The starting design is a nanobody set against the bacterial large ribosomal subunit protein uL5, touching it mostly through CDR3. Every pose and binding call here is computed, and none has been measured.

Target sequence: MKSLLEKINKDLRPTLQKELGVKNIHSLPSVAKTVINVGIRSDVGDKKVIENIIQDLKAIAGQSPVKTLAKKSVSAFKVREGQVVGLMVTLRGRRMYDFLDKLMNVTLARVRDFRGLEEKGFDSSGNYSIGLKDQTAFPEISSDQMKTPFGLQVTIVMRAENKDHAKKFLKLIGLPLKK

Starting nanobody: QVQLVESGGGSVQAGGSLRLSCAASGNTFSILNMGWFRQAPGKEREGVAALNVGSGSTYYADSVKGRFTVSLDNAKNTVYLQMNSLKPEDTALYYCAALTFELDRDGRTADARIYWGQGTQVTVSA

The two are predicted to dock like this:
Amino acid sequence: MKSLLEKINKDLRPTLQKELGVKNIHSLPSVAKTVINVGIRSDVGDKKVIENIIQDLKAIAGQSPVKTLAKKSVSAFKVREGQVVGLMVTLRGRRMYDFLDKLMNVTLARVRDFRGLEEKGFDSSGNYSIGLKDQTAFPEISSDQMKTPFGLQVTIVMRAENKDHAKKFLKLIGLPLKK
Amino acid sequence: QVQLVESGGGSVQAGGSLRLSCAASGNTFSILNMGWFRQAPGKEREGVAALNVGSGSTYYADSVKGRFTVSLDNAKNTVYLQMNSLKPEDTALYYCAALTFELDRDGRTADARIYWGQGTQVTVSA
Repeated sequence: MKSLLEKINKDLRPTLQKELGVKNIHSLPSVAKTVINVGIRSDVGDKKVIENIIQDLKAIAGQSPVKTLAKKSVSAFKVREGQVVGLMVTLRGRRMYDFLDKLMNVTLARVRDFRGLEEKGFDSSGNYSIGLKDQTAFPEISSDQMKTPFGLQVTIVMRAENKDHAKKFLKLIGLPLKK
Repeated sequence: QVQLVESGGGSVQAGGSLRLSCAASGNTFSILNMGWFRQAPGKEREGVAALNVGSGSTYYADSVKGRFTVSLDNAKNTVYLQMNSLKPEDTALYYCAALTFELDRDGRTADARIYWGQGTQVTVSA
């Protein structure tokens, strides 16, 4: 079976070059990296919950996450400067494309009532962010009882000359946008 | 990027009730917490009530505990503040706020950020 990266390089790049009218192959858009971010509510201080989330995220991403820290205190939300507020994984290369293939073709189809991704997920540079309310849409996650649900944000960071090129690339590789 | 739109403010007699609404739009999947803050003339902005979107845990300022209830409509990304037994000292401009996580461009760190609504005026007359 051809990987997403192989499909891009062999089948999709010629189509994309024609569609964009780009003469220089170095001007074709590509995915620079993909970042998976998970918010952690660490005010309860439950290290077991954080470790369980780390295990799930490691299974989903194929590599261990790093902890992220709050830069500013916000007392009304019980967040202190320096407190762990999240977990993050940065994916590159073949592992990244394998993850994206799974996300677009398996995970999103498992999301309850999925009707397509919203256009508002694009930023001004053409990067795309996808929110998932919990981890159970991923096939790696067993239905073991008692796991704490956690939300994931997946950000696809694009290398492209402009936003329109980035959008066309993501649509071409299978990003399921709402009509 | 998250946008917050408040509604439901107004004037009411002491002892009355009001319900404030705050609808979130944009990248709402990044929201960890939502809450209400208020600022009376000549005073600093203070936290009133907040909740964690995932767990549903709530927090209240002592001055409003037992009178105000914060809640979330799980389908609409909308947080509410039910204000009962209102007192003149509750008069203030009420703001909705969202605590979010935004990834830096290097992907090495993520920052917690706070987004604010425009505010809605609540006036409680004696």

Residues are numbered sequentially along each chain, not by an antibody scheme. The binder's Asn33, Phe37, Ala50, Ala97, Leu99 and Ile114 gather around the target's helical Phe77. CDR2 rests against the target's Arg41, while CDR3 reaches across the strands bearing Lys33, Val35, Thr68, Val85 and Met88. Each design makes one change to the incumbent, the best design so far.

## Design 1: Leu99→Glu

The binder's Leu99, in CDR3, lies against the target's Phe77. With glutamate there, the call on predicted affinity is down. No reliable pose emerges, probably because a charged carboxylate is costly to bury beside an aromatic ring. The starting design remains the incumbent.

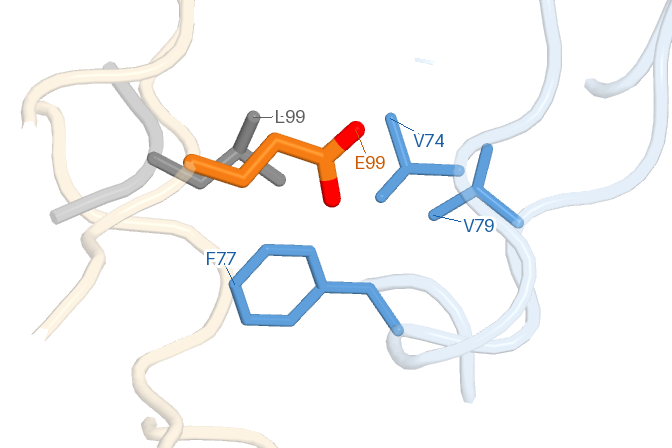
Leu99→Glu near the target's Val74, Phe77 and Val79, with the old side chain gray, the new one orange and target residues blue. Dashes in these pictures mark polar contacts in a single prediction; a bond that most other predictions lack is treated as absent in the text.

## Design 2: Gly35→Phe

Gly35, in the binder's CDR1, only grazes the target's Phe77. There is reason to expect that phenylalanine here weakens binding. The complex cannot be placed confidently, and the change is dropped. Glycine has no side chain, so it may leave room that the target's ring needs.

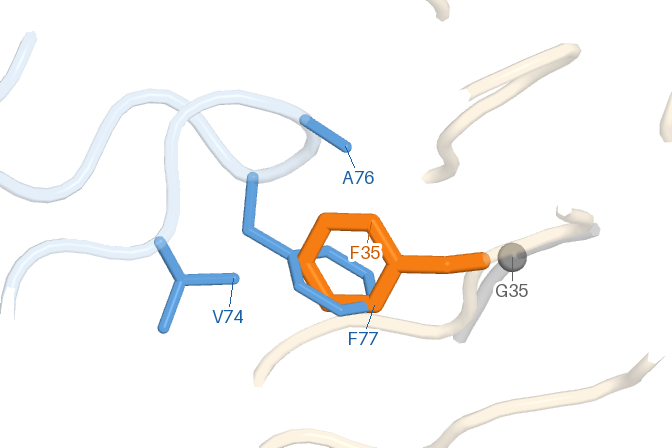
Gly35→Phe, laid onto the earlier pose, with the target's Val74, Ala76 and Phe77.

## Design 3: Ala110→Asn

The binder's Ala110, in CDR3, rests on the target's Thr68. Once it becomes asparagine, the binder is predicted to grip far more tightly than the incumbent does. Asn110 hydrogen-bonds to the target's Asn37 and Thr68 and nestles against Thr68 and Met88. The pose shifts: the binder's Ser55 gains a hydrogen bond to Asp43 and its Phe101 reaches Asn37 and Val38, while its Ile114 leaves Phe77. A compact amide seems to suit this partly polar site, though the repositioning may also contribute. This becomes the incumbent.

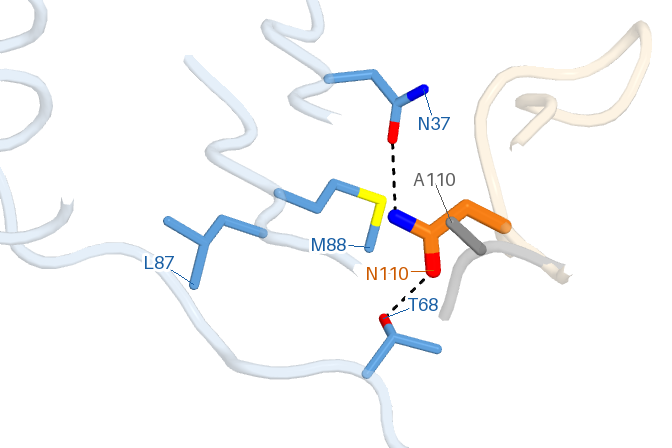
Ala110→Asn with the target's Asn37, Thr68, Leu87 and Met88.

## Design 4: Asn110→Lys

Lysine now replaces the binder's Asn110, which contacts the target's Asn37, Thr68 and Met88. What this produces is much weaker predicted binding, with no trustworthy pose. A long, charged side chain may not fit where the short amide sits. Asn110 stays.

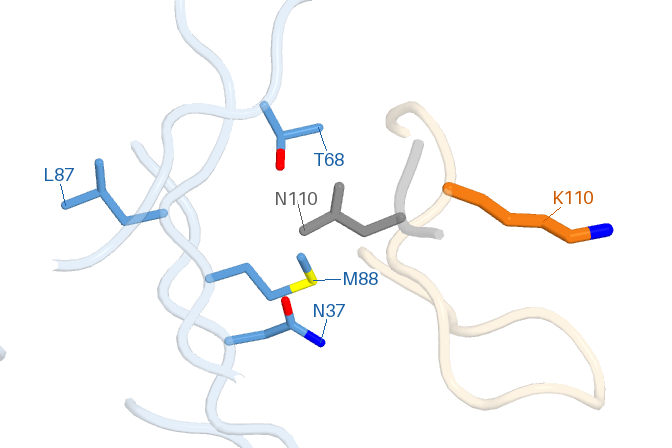
Asn110→Lys with the target's Asn37, Thr68, Leu87 and Met88.

## Design 5: Ile114→Val

The binder's Ile114, late in CDR3, leans on the target's Val74. For valine, the predicted affinity call is sharply down, and the pose becomes uncertain. Removing one carbon may loosen the hydrophobic contact or the loop's own packing, although that hardly explains so large an effect. Ile114 stays.

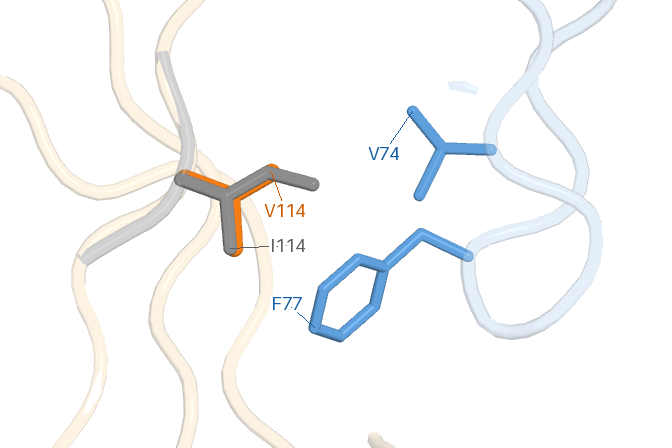
Ile114→Val, laid onto the earlier pose, with the target's Val74 and Phe77.

## Design 6: Gly107→Leu

Gly107, in the binder's CDR3, makes a backbone hydrogen bond to the target's Lys33. Leucine here can be expected to make binding neither stronger nor weaker. Leu107 finds no consistent partner, and in a shifted pose the binder's Phe101 leaves the target's Thr68, Val85 and Gly86. The position apparently accepts bulk without this side chain putting it to use. The incumbent stands.

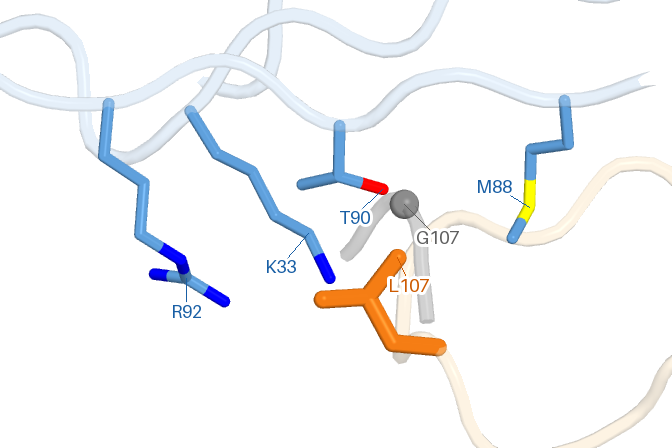
Gly107→Leu, with the old binder laid onto the new pose, near the target's Lys33, Met88, Thr90 and Arg92.

## Design 7: Phe29→Tyr

In the incumbent, CDR1's Phe29 lies on the target's Gly131 and Gln153. Once it gains tyrosine's hydroxyl, the binder is expected to grip far more loosely. Tyr29 meets the target's Ser129, Gln153 and Thr155, with a backbone hydrogen bond to Gln153. The pose shifts, bringing the binder's Leu32 to Val85 but breaking its Ser55 bond to Asp43 and its Phe101 contacts with Val38 and Val85. The hydroxyl may push the ring out of place. Phe29 stays.

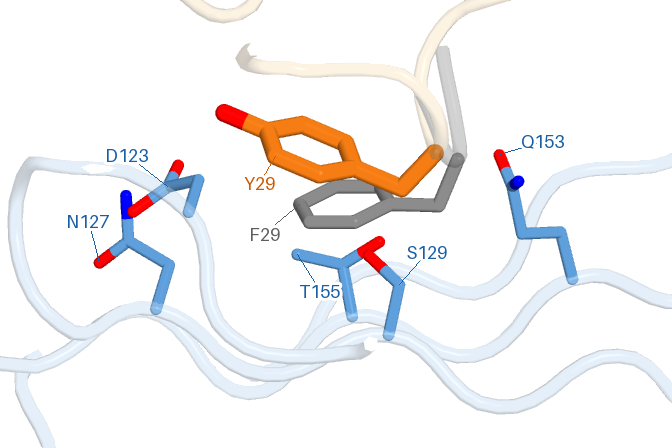
Phe29→Tyr, with the old binder laid onto the new pose, near the target's Ser129, Gln153 and Thr155.

## Design 8: Asn110→Ile

Isoleucine replaces the binder's Asn110, the hydrogen-bonding partner of the target's Asn37 and Thr68. What comes of it is far weaker modelled binding and no dependable pose. Isoleucine branches right beside the backbone, and that shape may crowd the site. The change is dropped.

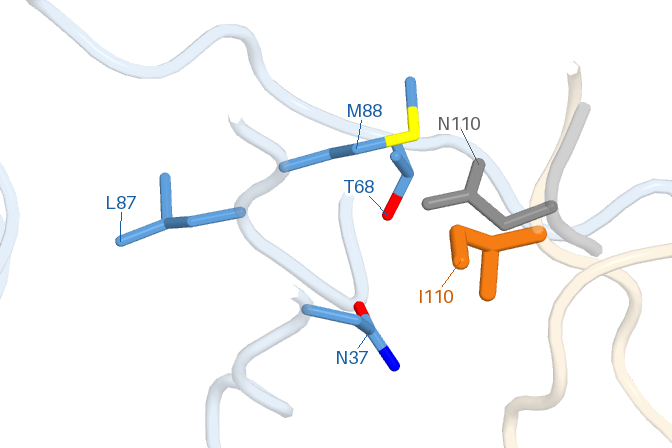
Asn110→Ile with the target's Asn37, Thr68, Leu87 and Met88.

## Design 9: Glu102→Lys

Glu102, in the binder's CDR3, only brushes the target's Asn37. With its charge reversed, the call on computed affinity is steeply down, and no pose is convincing. So faint a contact does not explain this. The acid may support the loop's shape or complement a target rich in basic residues. Glu102 stays.

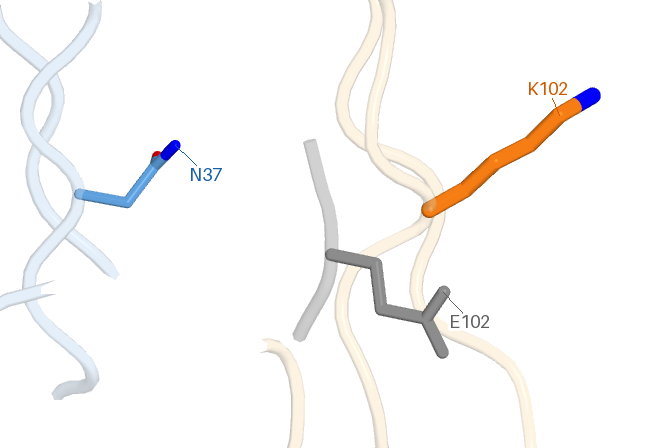
Glu102→Lys with the target's Asn37.

## Design 10: Phe101→Leu

The binder's Phe101, in CDR3, spreads over the target's Asn37, Val38, Gly39, Thr68, Val85 and Gly86. There is reason to expect that leucine makes binding stronger. Leu101 keeps Val85 and Gly86 and adds a backbone hydrogen bond to Asn37, while the binder's Asn27 gains a hydrogen bond to Gln153. The smaller hydrophobic side chain plausibly lets the loop's backbone approach the strand. This is the new incumbent.

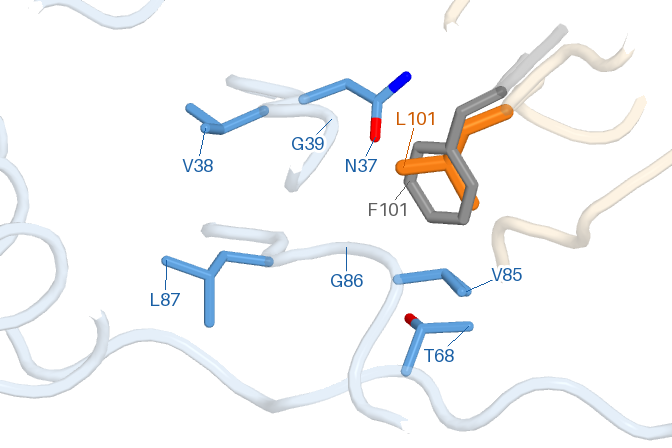
Phe101→Leu with the target's Asn37, Val38, Gly39, Thr68, Val85 and Gly86.

## Design 11: Met34→Leu

Met34, in the binder's CDR1, has only marginal contact with the target's Phe77. Once it becomes leucine, the predicted grip is much looser than the incumbent's. Leu34 is just as marginal, but the binder's Ser55 loses its hydrogen bond to Asp43. This position usually faces a nanobody's core, so altered internal packing may disturb the loops. Met34 stays.

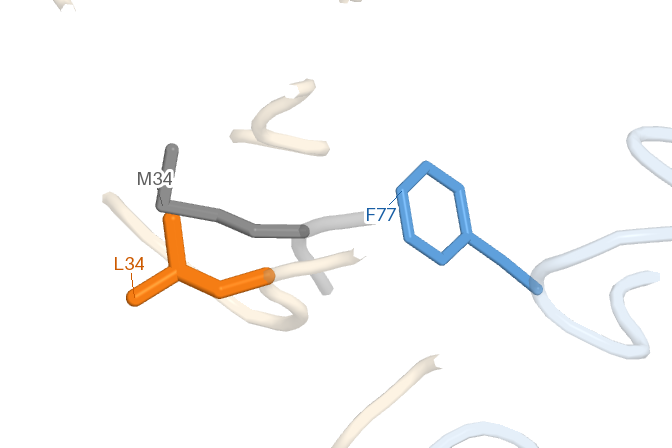
Met34→Leu with the target's Phe77.

## Design 12: Leu99→Ile

The binder's Leu99, still against the target's Phe77, is exchanged for its isomer. What isoleucine produces is much weaker predicted binding, without a credible pose. Since glutamate also fares poorly here, the site seems to need leucine's shape as well as its hydrophobicity. Leu99 stays.

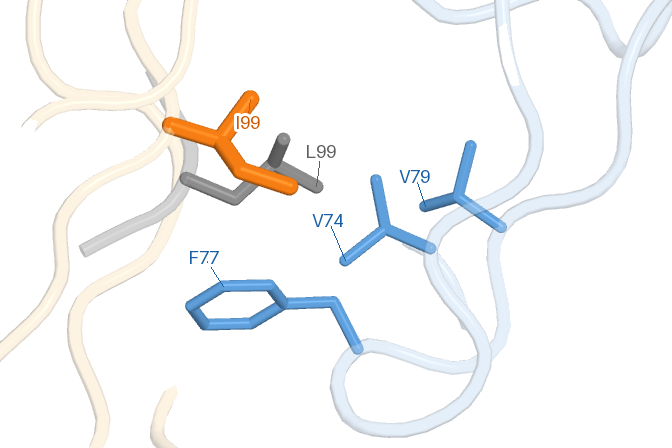
Leu99→Ile with the target's Val74, Phe77 and Val79.

## Design 13: Arg108→Phe

Arg108, in the binder's CDR3, skims the target's Lys33 and Met88. For phenylalanine, the modelled affinity call is far down. Phe108 skims the same residues, so the contacts offer no explanation. An exposed position may simply suit a charged side chain better than an oily ring. Arg108 stays.

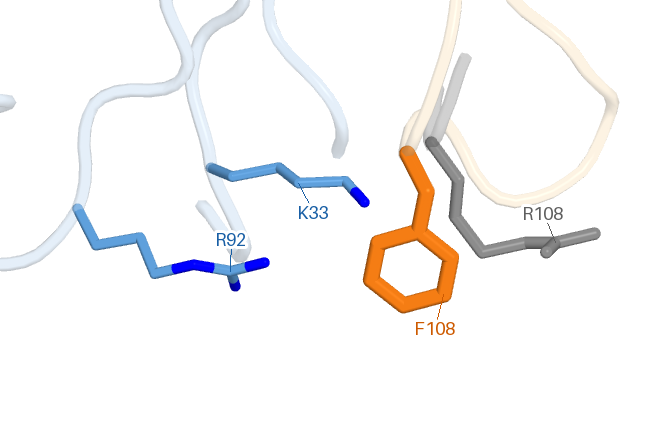
Arg108→Phe with the target's Lys33 and Arg92.

## Design 14: Gly107→Ile

In the current incumbent, the binder's Gly107 lightly touches the target's Lys33, Val35 and Thr90. Isoleucine here is expected to strengthen binding. Ile107 makes a backbone hydrogen bond to Lys33 and settles on Val35, Thr155 and Val157, while the binder's Phe29 gains contacts with Gly151, Leu152 and Gln153. Isoleucine's branching may reach a hydrophobic patch that leucine misses, although the leucine design still carries Phe101, so the comparison is imperfect. This becomes the incumbent.

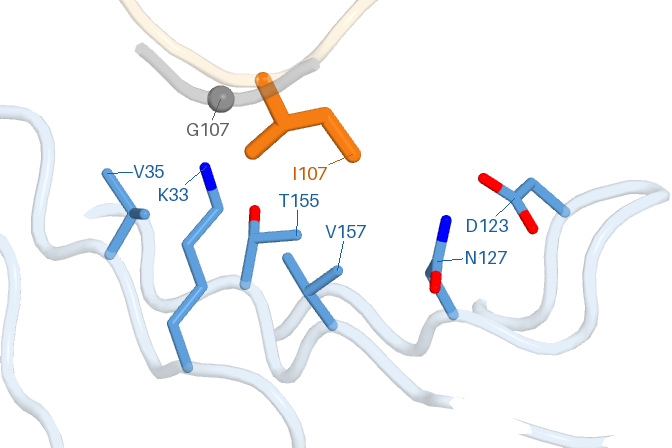
Gly107→Ile with the target's Lys33, Val35, Thr155 and Val157.

## Design 15: Asn110→Pro

The binder's Asn110 now hydrogen-bonds to the target's Asn37, Thr68 and Leu87 backbone, and also lies against Met88. Once proline replaces it, the binder is predicted to grip about as tightly as the incumbent does. Pro110 touches Asn37, Thr68 and Met88 without those bonds. Elsewhere, the binder's Asn52, Val53 and Leu103 gain contacts, while its Phe29 and Leu101 lose some. Asparagine's hydrogen bonds therefore look replaceable, and a snug, compact shape may be what the two residues share. Asn110 is retained.

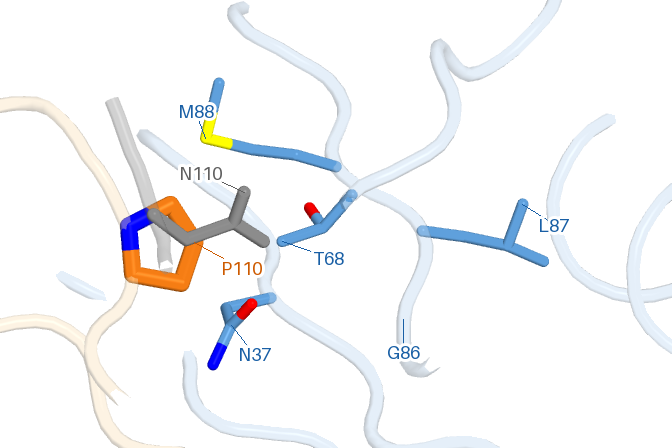
Asn110→Pro with the target's Asn37, Thr68, Gly86, Leu87 and Met88.

## Design 16: Asp106→Asn

Asp106, in the binder's CDR3, sits at the fringe of the target's Lys33. What the neutral amide yields is far weaker computed binding. The binder adopts a different pose, with Asn106 just reaching the target's Lys72, Ser73 and Ser75. The negative charge may help orient the loop near Lys33, though no salt bridge is seen. Asp106 stays.

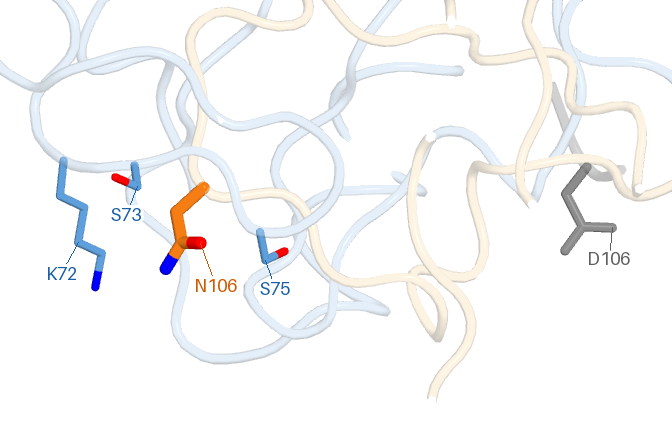
Asp106→Asn, with the old binder laid onto the new pose, near the target's Lys72, Ser73 and Ser75.

## Design 17: Glu102→Gln

Glutamine replaces the binder's Glu102, which still hardly meets the target's Asn37. The call on predicted affinity is sharply down. In a different pose, Gln102 hydrogen-bonds to the target's Asn37 and Gly151 backbones, makes a backbone hydrogen bond to Gln153, and lies against Asn37, Val38 and Gln153. A well-connected residue evidently need not improve the whole complex. Both lysine and glutamine remove the negative charge, suggesting that it matters. Glu102 stays.

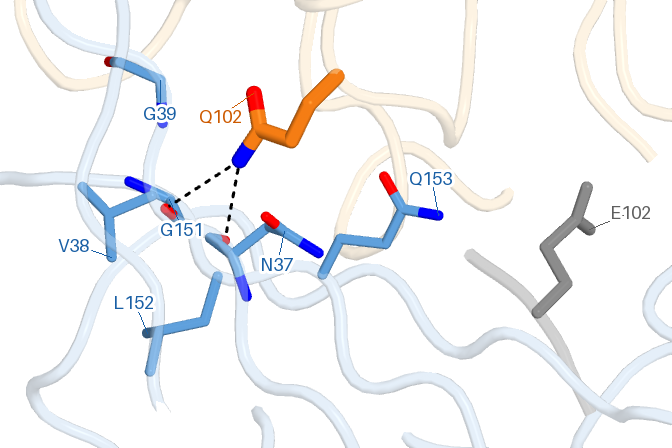
Glu102→Gln, with the old binder laid onto the new pose, near the target's Asn37, Val38, Gly151 and Gln153.

## What the target wants

The best design is design 14, which carries Ala110→Asn, Phe101→Leu and Gly107→Ile. Its interface is confidently modelled, and its predicted binding is far stronger than the starting design's.

Final nanobody: QVQLVESGGGSVQAGGSLRLSCAASGNTFSILNMGWFRQAPGKEREGVAALNVGSGSTYYADSVKGRFTVSLDNAKNTVYLQMNSLKPEDTALYYCAALTLELDRDIRTNDARIYWGQGTQVTVSA

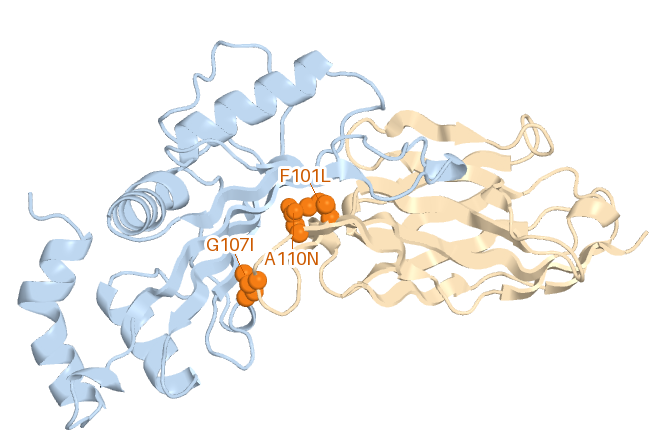
The final complex, with the target pale blue, the binder pale orange and the changed side chains as orange spheres.

The predictions favor a binder that encloses the target's Phe77 with Asn33, Phe37, Ala50 and Leu99, keeping glycine at 35 and isoleucine at 114 nearby. Across the strands, they favor fitted hydrophobic side chains: the binder's Leu101 on Val85 and Gly86, its Ile107 on Val35, Thr155 and Val157, and its Phe29 by Gly131 and Gln153. Binder position 110, beside the target's Asn37, Thr68 and Met88, prefers asparagine or proline. Polar contacts complete the modelled interface, though no design tests them directly: the binder's Ser55, Ser57 and Tyr59 hydrogen-bond to Asp43, and its Asp111 forms a salt bridge with Lys71.

In the binder, the predictions argue against charge at 99, bulk at 35, a hydroxyl on Phe29, and lysine or isoleucine at 110. They also caution against seemingly mild swaps at Met34, Leu99 and Ile114, and against removing the charges of Glu102, Asp106 and Arg108, however little those residues touch the target.